# Fitting an antibody to ribosomal protein uL13

An exposed stretch of protein backbone poses an awkward chemical problem. Its amides and carbonyls are already satisfied by water, so a binder that covers them must offer hydrogen bonds in return. At this site on bacterial large ribosomal subunit protein uL13, such a stretch runs from a strand into a loop, beside a hydrophobic patch and among side chains of both charges.

The target sequence is: MNREIHTIDAAGVSLGRVATQVAVLLMGKNKASYVPYKDEGDKVVITNYSKMKFTGANKMEQKRYYRPTKRVGGLKSETLRDLWDRRPEEVLKRAVLGMLPKNTLRKAMIKRLSINDSTE

The binder is an antibody Fv, and its starting sequences are: VH: QVQLVQSGAEVKKPGASVKVSCKASGYTSKNYYLHWVRQAPGQGLEWMGYIYFSDGKTSYHQNFKDRVTMTRDTSISTAYMELSRLRSDDTAVYYCARALNSILPLIALAIWGQGTTVTVSS VL: DIVMSQSPSSLSASVGDRVTITCKSSQSLYDSDENDYALAWYQQKPGKSPKLLIYWTSKRASGVPDRFSGSGSGTDFTLTISSLQPEDFATYYCQQYLSPITFGQGTKLEIK

The predicted pose of the binder on its target:
Amino acid sequence: MNREIHTIDAAGVSLGRVATQVAVLLMGKNKASYVPYKDEGDKVVITNYSKMKFTGANKMEQKRYYRPTKRVGGLKSETLRDLWDRRPEEVLKRAVLGMLPKNTLRKAMIKRLSINDSTE
Amino acid sequence: QVQLVQSGAEVKKPGASVKVSCKASGYTSKNYYLHWVRQAPGQGLEWMGYIYFSDGKTSYHQNFKDRVTMTRDTSISTAYMELSRLRSDDTAVYYCARALNSILPLIALAIWGQGTTVTVSS
Amino acid sequence: DIVMSQSPSSLSASVGDRVTITCKSSQSLYDSDENDYALAWYQQKPGKSPKLLIYWTSKRASGVPDRFSGSGSGTDFTLTISSLQPEDFATYYCQQYLSPITFGQGTKLEIK
């Protein structure tokens, strides 16, 4: 199987729109041969992610991401702003994951996503 | 650096057709929207339509829909705009321009070709 | 199509001046999917292709000096050059991209 590489320029686009388009390409929904139980999607590279837009005045402060801890309580959280400042590729990865079907192909699909930190 | 290089000037008679080429260099991805915009002498800018380079799907402005054809050849990274049944008011500089991102077909145009002058006179 | 009206049609200014160009659309340019106003500004020098300055009303394109700024909402938009430089002599166009793309008629900026 020969997988194509799509280089997707995300400049000036909201996170949700980027994630939707990337998910379509990773699943292969852009192909006439698409069936949901076959993993025939392509590789995707996201570029210019630093120039993406985040919609809504308080979205950066309101959206929270959670991770498990070994402490009592079991969860630690951080805002979208905190995660974006620390690991922008994780923000993109989590957004795309949320658009992918929850099946056995999901992990293989997301592994075909890479994020290029080059601005050109 | 991404550059759009267009074909040279054309002089045509009314009723003829013109085909302008636009070659992308410095960028190998096919995932972009390429727009065509024209500018009559001393006038402003008029949008004609776009093509998505990867799949060749087009959208034309209603004013050009019956006379314009946009195509591309992915093997040589070149897009084409053909305008048929030319009239004297089609005299203009024709630009190709790449959209800012790969996702939104209608958005700002970030990279422009140098323009191709088409003169239509009897 | 959405009509874009620019004012003034032309103006003269000196180096160092603050210059304001306005653009008015025949309907709101709000894009509900992007939660933003679909408005861009271009600079065009004689014999050259347009150069993108501003998109989404206020975001500067790569390589554009910070003396260029954009603002506005609804139907009323403004391009401001905070300290005019000799290389800023050009014609400026606004553009909407909410529906079929249309441009304003242009504003010619002349240096005194």
């Amino acid at each position: 199987m020969n997988r194509e590489i799509h280089t997707i320029d995300a400049a000036g686009v909201s996170l949700g729109r980027v994630a939707t388009q990337v998910a379509v390409l990773l699943m292969g929904k852009n192909k006439a041969s698409y069936v949901p139980y076959k993993d025939e999607g392509d590789k995707v590279v996201i570029t210019n992610y630093s120039k993406m837009k985040f919609t809504g005045a308080n979205k950066m402060e309101q959206k929270r991401y959670y991770r498990p801890t070994k402490r009592v309580g079991g969860l630690k959280s951080e805002t979208l702003r905190d995660l974006w400042d620390r690991r922008p590729e994780e923000v993109l990865k989590r957004a795309v994951l949320g658009m992918l079907p929850k099946n056995t192909l999901r992990k293989a699909m997301i592994k075909r996503l890479s994020i290029n930190d080059s601005t050109e | 650096q991404v550059q759009l290089v267009q074909s040279g000037a054309e002089v045509k008679k009314p009723g003829a057709s013109v085909k302008v080429s636009c070659k992308a260099s410095g960028y190998t991805s096919k995932n972009y929207y390429l727009h065509w915009v024209r500018q009559a002498p001393g006038q402003g800018l008029e949008w004609m339509g776009y093509i998505y380079f990867s799949d060749g799907k087009t959208s034309y402005h209603q004013n050009f829909k019956d006379r314009v054809t946009m195509t591309r050849d992915t093997s040589i990274s070149t897009a084409y705009m053909e305008l048929s049944r030319l009239r004297s008011d089609d005299t203009a500089v024709y630009y190709c321009a790449r959209a800012l991102n790969s996702i939104l077909p209608l958005i700002a145009l970030a990279i422009w070709g140098q323009g191709t002058t088409v003169t239509v006179s009897s | 199509d959405i009509v874009m009206s620019q004012s003034p049609s032309s103006l003269s200014a000196s180096v160092g001046d603050r210059v304001t160009i306005t653009c008015k659309s025949s309907q709101s340019l709000y894009d509900s999917d992007e939660n933003d106003y679909a408005l861009a500004w271009y600079q065009q020098k004689p014999g050259k292709s347009p150069k993108l300055l501003i998109y989404w009303t206020s975001k500067r394109a790569s390589g554009v000096p910070d003396r260029f700024s954009g603002s506005g909402s609804g139907t009323d938009f403004t391009l401001t050059i905070s300290s005019l430089q000799p290389e800023d002599f050009a014609t400026y166009y606004c553009q909407q991209y909410l529906s079929p793309i249309t441009f304003g008629q242009g504003t010619k900026l002349e240096i005194k």

Binder residues carry the prefix H: for the heavy chain or L: for the light chain, and target residues have no prefix. Numbering is sequential along each chain and follows no antibody scheme. Every structure and every shift in binding described here is computed, and none has been checked by experiment.

In the starting model, the heavy chain's CDR-H1 loop meets the target around E4 to I8, while CDR-H3 covers I8, D9, A11, V13, V18 and Q21. The light chain faces G12, S14, T55 and the basic residues R17, K51 and K53. Each candidate is made from, and compared with, the best design so far, called the parent sequence.

## 1. Y to K at position L:55

Introduce Y to K at position L:55 and what you get is a large decline in predicted binding. L:Y55 is a framework residue that only grazes G12, and with lysine there the complex cannot be modelled reliably.

So faint a contact does not explain so large a loss. The ring may support its neighbor L:W56, which lies against G12 and K53, or a positive charge may be unwelcome near the target's lysines. The parent sequence keeps its tyrosine.

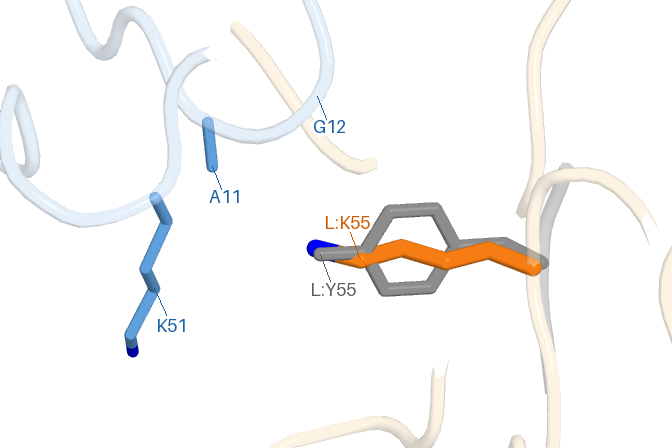
Y to K at position L:55, overlaid on the parent's pose, with the old side chain in gray, the new one in orange and target residues A11, G12 and K51 in blue. Throughout, dashed lines are the polar contacts of just the one model drawn; the text goes by what most predictions agree on, which may be fewer bonds.

## 2. D to E at position L:33

Grafting D to E at position L:33 onto the parent sequence improves its predicted grip on the target. The aspartate, in CDR-L1, forms a salt bridge with R17 on a target helix. Glutamate keeps that bridge and also rests against the arginine.

The charge is the same, so the benefit probably comes from the extra methylene, which gives the side chain more reach and more surface. This candidate becomes the parent sequence.

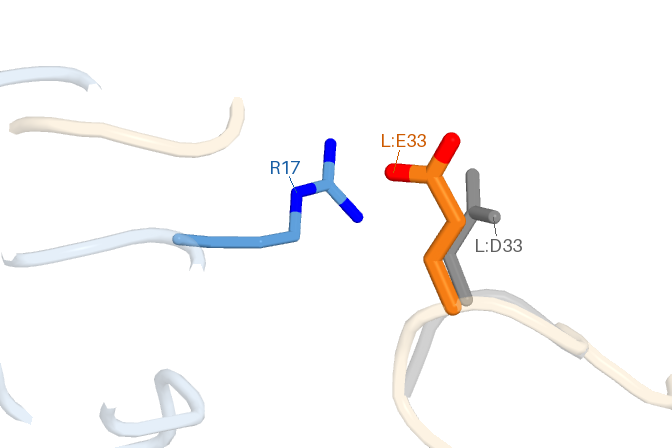
D to E at position L:33, beside target residue R17.

## 3. S to W at position H:102

Predicted affinity following S to W at position H:102 turns out far lower. This CDR-H3 serine lies against I8 and D9 and hydrogen bonds to the backbone of D9, including through its own main chain. The tryptophan candidate yields no trustworthy bound arrangement.

Backbones must come close to pair in this way, which likely leaves too little room for an indole ring. The replacement is dropped.

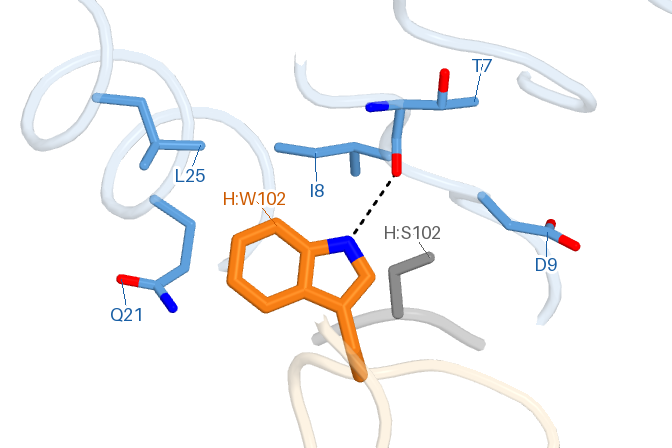
S to W at position H:102, with target residues T7, I8, D9, Q21 and L25.

## 4. N to T at position H:101

The modelled interface after N to T at position H:101 is plausibly less stable. The asparagine, also in CDR-H3, hydrogen bonds to the backbone of A11 and leans on V13. Threonine does both and reaches the backbone of D9 as well. Elsewhere, R17 gains packing from H:I103 and L:E34 and a salt bridge from L:D31.

These added contacts do not explain a decline. One possibility is that threonine, which branches right next to the main chain, strains the loop or bonds with poorer geometry. Asparagine stays.

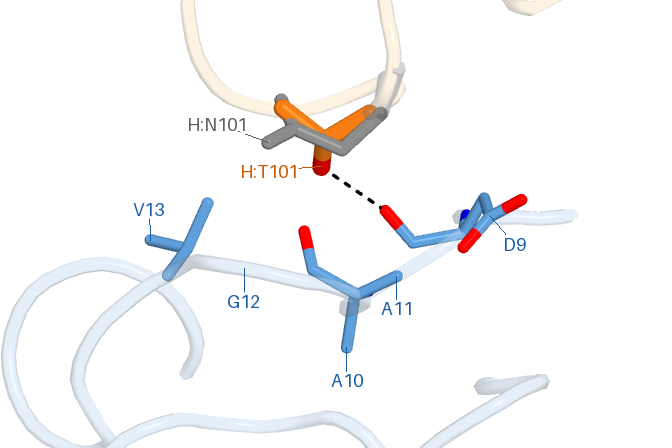
N to T at position H:101, with target residues D9 through V13.

## 5. Y to F at position H:27 and N to R at position H:101

If the binder is given Y to F at position H:27 and N to R at position H:101, it is expected to bind the target far worse. In the parent sequence, H:Y27 of CDR-H1 touches E120, and H:N101 holds its place against A11 and V13. The candidate has no dependable pose from which to read new contacts.

Fitting a long, charged arginine against the target loop seems more disruptive than removing a tyrosine hydroxyl, but neither replacement is tested alone, so the blame cannot be assigned. Neither is kept.

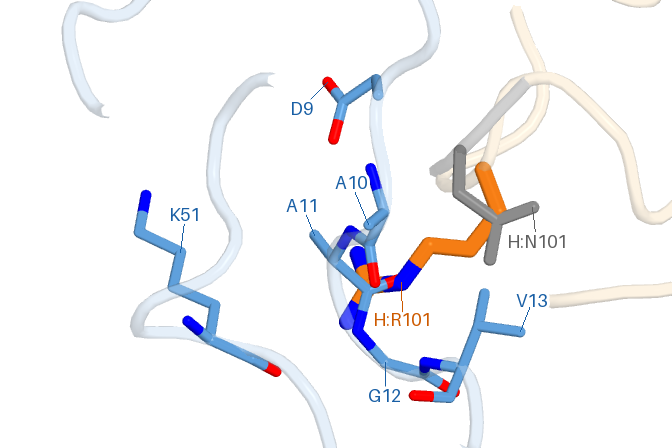
N to R at position H:101, overlaid on the parent's pose, with target residues D9 through V13 and K51.

## 6. Y to A at position H:52

Introduce Y to A at position H:52 and the result is a steep fall in computed binding. Neither residue makes a lasting contact with the target from this CDR-H2 position. The only contact gained is the hydrogen bond from L:S62 to K51, which is present at the start and comes and goes between models.

The contacts leave this loss unexplained. A large aromatic side chain can brace neighboring loops, and alanine may remove such support. The parent sequence is unchanged.

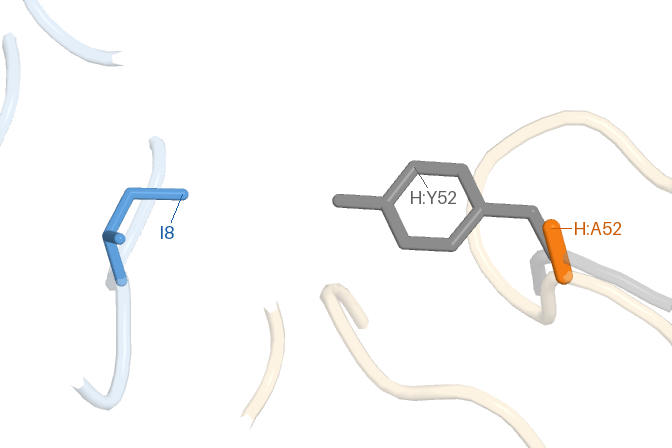
Y to A at position H:52, with target residue I8.

## 7. S to R at position H:54

Grafting S to R at position H:54 onto the parent sequence tightens its modelled hold on the target. Serine at this CDR-H2 position has no consistent partner. Arginine forms a salt bridge with E4, hydrogen bonds to H6 and the backbone of I5, and lies against H6. The bond from L:S62 to K51 also reappears.

Length and chemistry seem to work together here. Arginine spans a gap that serine cannot, and delivers a positive group rich in hydrogen bond donors to an acid and the adjoining strand. The replacement is carried forward.

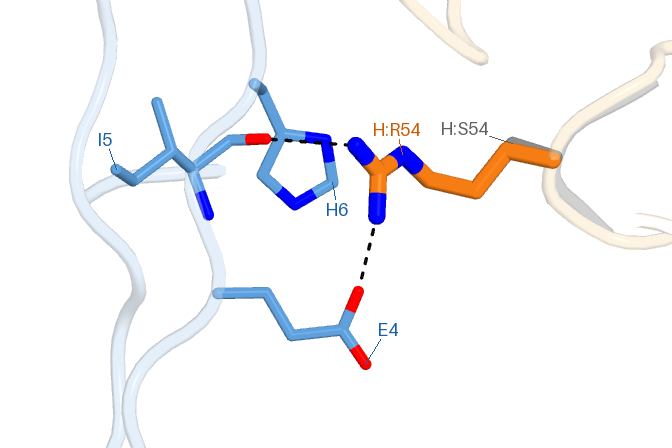
S to R at position H:54, with target residues E4, I5 and H6.

## 8. S to Q at position L:62

Computed affinity following S to Q at position L:62 turns out about the same. This CDR-L2 serine hydrogen bonds to K51, and so does glutamine.

Lysine is long and flexible, so it can probably meet either a short or a long polar partner, leaving nothing to gain from extra reach. Serine remains in the parent sequence.

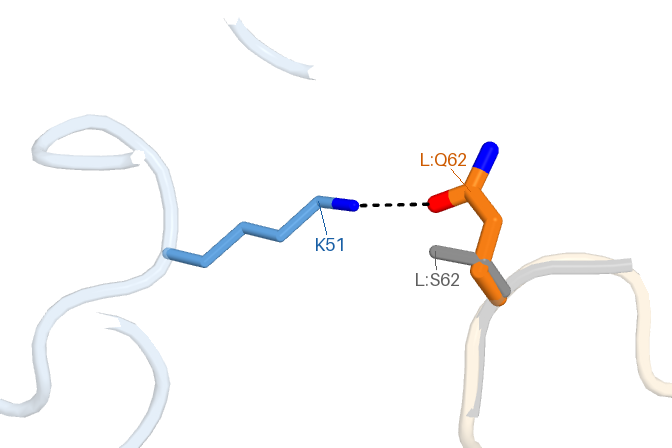
S to Q at position L:62, beside target residue K51.

## 9. N to D at position H:31 and K to T at position L:59

The predicted interface after N to D at position H:31 and K to T at position L:59 is plausibly more stable. In CDR-H1, H:N31 sits against H6, T7 and I8 and hydrogen bonds to H6 and the backbone of T7. Aspartate keeps all of this except the bond to H6, while nearby H:S29 loses its bond to the T7 backbone. In CDR-L2, L:K59 touches K53 in the starting model but has no persistent contact in the current parent, and threonine has none either.

The contacts do not account for the gain. Both replacements make the binder more negative, which may suit the site's basic residues, but their contributions cannot be separated. Both enter the parent sequence.

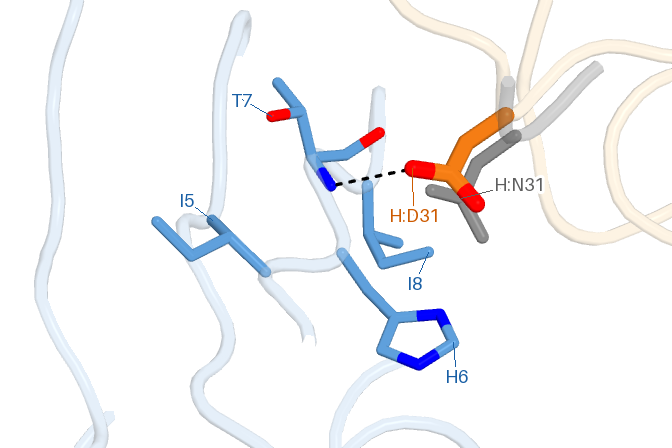
N to D at position H:31, with target residues I5, H6, T7 and I8.

## 10. S to A at position H:102

If the binder is given S to A at position H:102, it is predicted to bind much as before. Alanine still touches I8 and keeps the main-chain pairing with D9, though it gives up serine's packing and further hydrogen bonding there.

The hydroxyl therefore seems to add little, perhaps because its bond to the target only repays the cost of leaving water. With no clear gain, serine is retained.

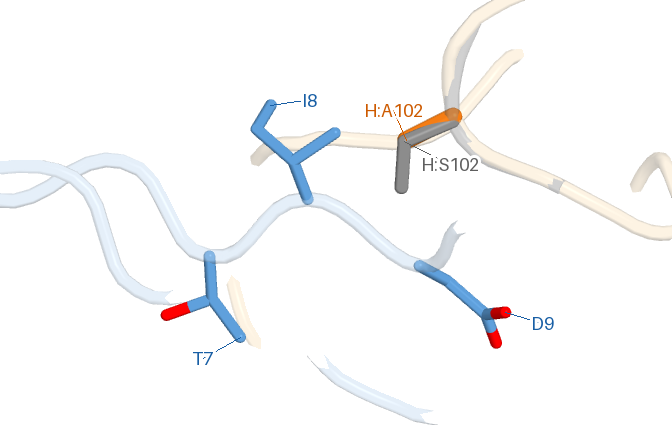
S to A at position H:102, with target residues T7, I8 and D9.

## 11. S to G at position H:102

Introduce S to G at position H:102 and you get no real shift in predicted binding. Of serine's contacts, only the main-chain bond with D9 survives. Meanwhile H:S29 regains its bond to the T7 backbone, and H:I103 picks up contact with A10.

Those gains may offset the lost packing. Since serine, alanine and glycine fare alike and tryptophan does not, this position appears to supply a backbone bond in a confined space. The parent sequence again keeps serine.

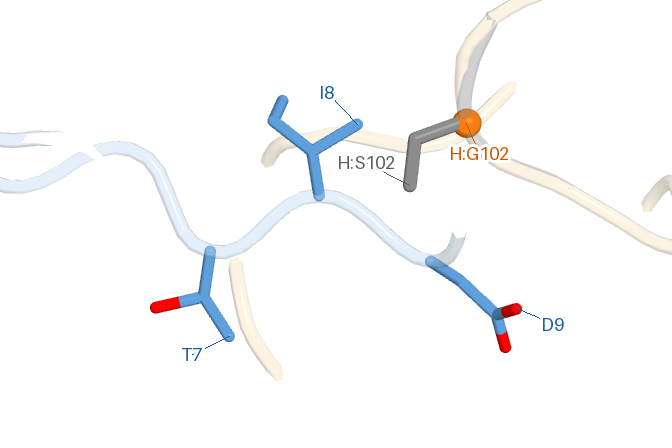
S to G at position H:102, with target residues T7, I8 and D9.

## 12. N to V at position H:101

Grafting N to V at position H:101 onto the parent sequence greatly loosens its predicted grip. Valine still touches V13, but the hydrogen bond to the A11 backbone is gone. H:L100 also loses contact with A11, and H:D31 and H:S102 with I8. At R17, a new salt bridge from L:D31 and packing from L:E34 evidently do not compensate.

Valine has nearly the shape of threonine but lacks the hydroxyl. Together, the two candidates suggest that branching is costly here and that losing the polar group costs more, although they come from different parents. Valine is not kept.

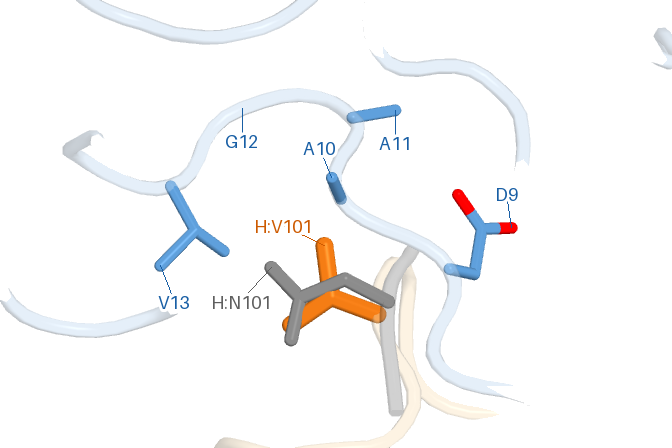
N to V at position H:101, with target residues D9 through V13.

## 13. E to Q at position L:33

Modelled affinity following E to Q at position L:33 comes out essentially unchanged. Glutamate's salt bridge with R17 gives way to a hydrogen bond and packing between glutamine and the same arginine.

Glutamine shares glutamate's length but not its charge, while the less favored aspartate shares its charge but not its length. Reach thus appears to matter more than charge here. Glutamate stays in the parent sequence.

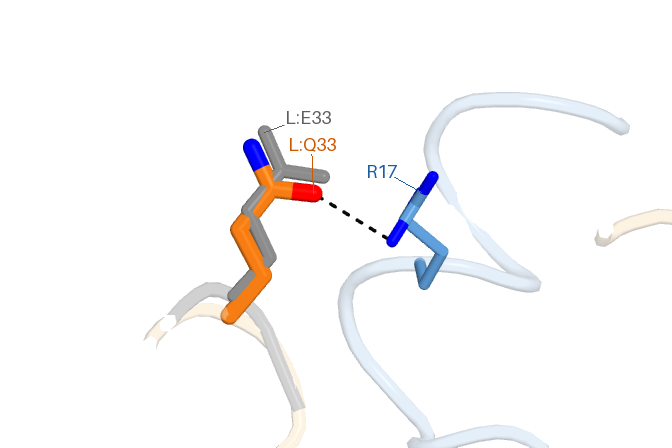
E to Q at position L:33, beside target residue R17.

## 14. I to N at position H:103

The computed interface after I to N at position H:103 is plausibly less stable. This CDR-H3 isoleucine nestles among I8, V13, V18 and Q21, where strand, loop and helix meet. Asparagine still touches V13 and Q21 and adds a hydrogen bond to Q21, but loses I8 and V18.

The new bond probably cannot pay for placing an amide on a largely hydrophobic patch and covering less of it. Isoleucine is retained.

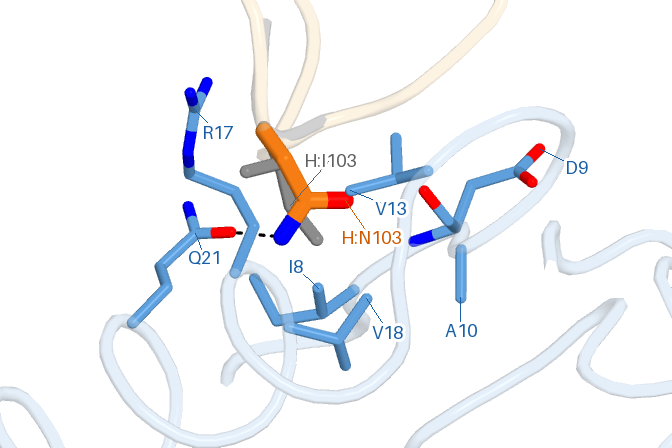
I to N at position H:103, with target residues including I8, V13, V18 and Q21.

## 15. D to N at position H:31 and S to Y at position H:102

If the binder is given D to N at position H:31 and S to Y at position H:102, it is expected to bind far worse. The restored asparagine touches H6 and hydrogen bonds to it, but loses aspartate's contacts with T7 and I8. Tyrosine keeps the main-chain bond with D9 and spreads over T7, I8 and D9, while H:R98 gains a salt bridge with D9.

The ring may crowd H:N31 off the strand, since asparagine reaches T7 and I8 in an earlier parent with serine at H:102. That reading fits the tryptophan result, but tyrosine is never tested alone. Neither replacement is adopted.

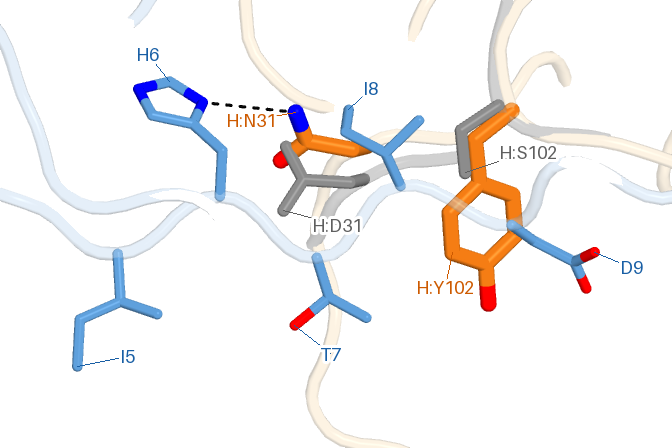
S to Y at position H:102 and D to N at position H:31, with target residues I5 through D9.

## The best design and what the target asks of a binder

Candidate 9 is the best overall and is predicted to bind far better than the starting design, with a confidently modelled interface. It carries D to E at position L:33, S to R at position H:54, N to D at position H:31 and K to T at position L:59.

Its sequences are: VH: QVQLVQSGAEVKKPGASVKVSCKASGYTSKDYYLHWVRQAPGQGLEWMGYIYFRDGKTSYHQNFKDRVTMTRDTSISTAYMELSRLRSDDTAVYYCARALNSILPLIALAIWGQGTTVTVSS VL: DIVMSQSPSSLSASVGDRVTITCKSSQSLYDSEENDYALAWYQQKPGKSPKLLIYWTSTRASGVPDRFSGSGSGTDFTLTISSLQPEDFATYYCQQYLSPITFGQGTKLEIK

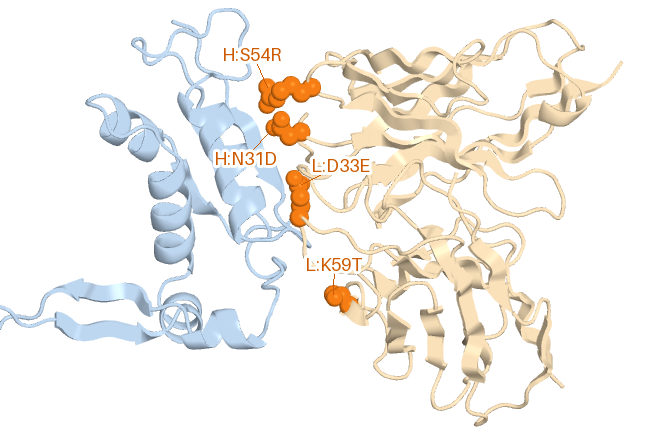
The whole final complex, with the target in pale blue, the binder in pale orange and the side chains that differ from the start as orange spheres.

At the center of the site, the predictions favor a CDR-H3 whose neighboring residues do different jobs: asparagine at H:101 bonds to the A11 backbone, a small residue at H:102 pairs its main chain with D9, and hydrophobic isoleucine at H:103 covers I8, V13 and V18.

On one flank they favor arginine at H:54, reaching E4, I5 and H6. Aspartate at H:31 lies along the same strand, though its benefit is seen only together with threonine at L:59. On the other flank they favor a polar side chain as long as glutamate or glutamine at L:33, facing R17, and accept serine or glutamine at L:62. L:E34, L:D36 and L:W56 also engage this side through G12, S14, R17 and K53, but are never varied.

The predictions argue against bulky rings at H:102, threonine or valine at H:101, and a small polar residue at H:103. They also favor keeping the tyrosines at H:52 and L:55, which appear to matter even though they make little or no contact with the target.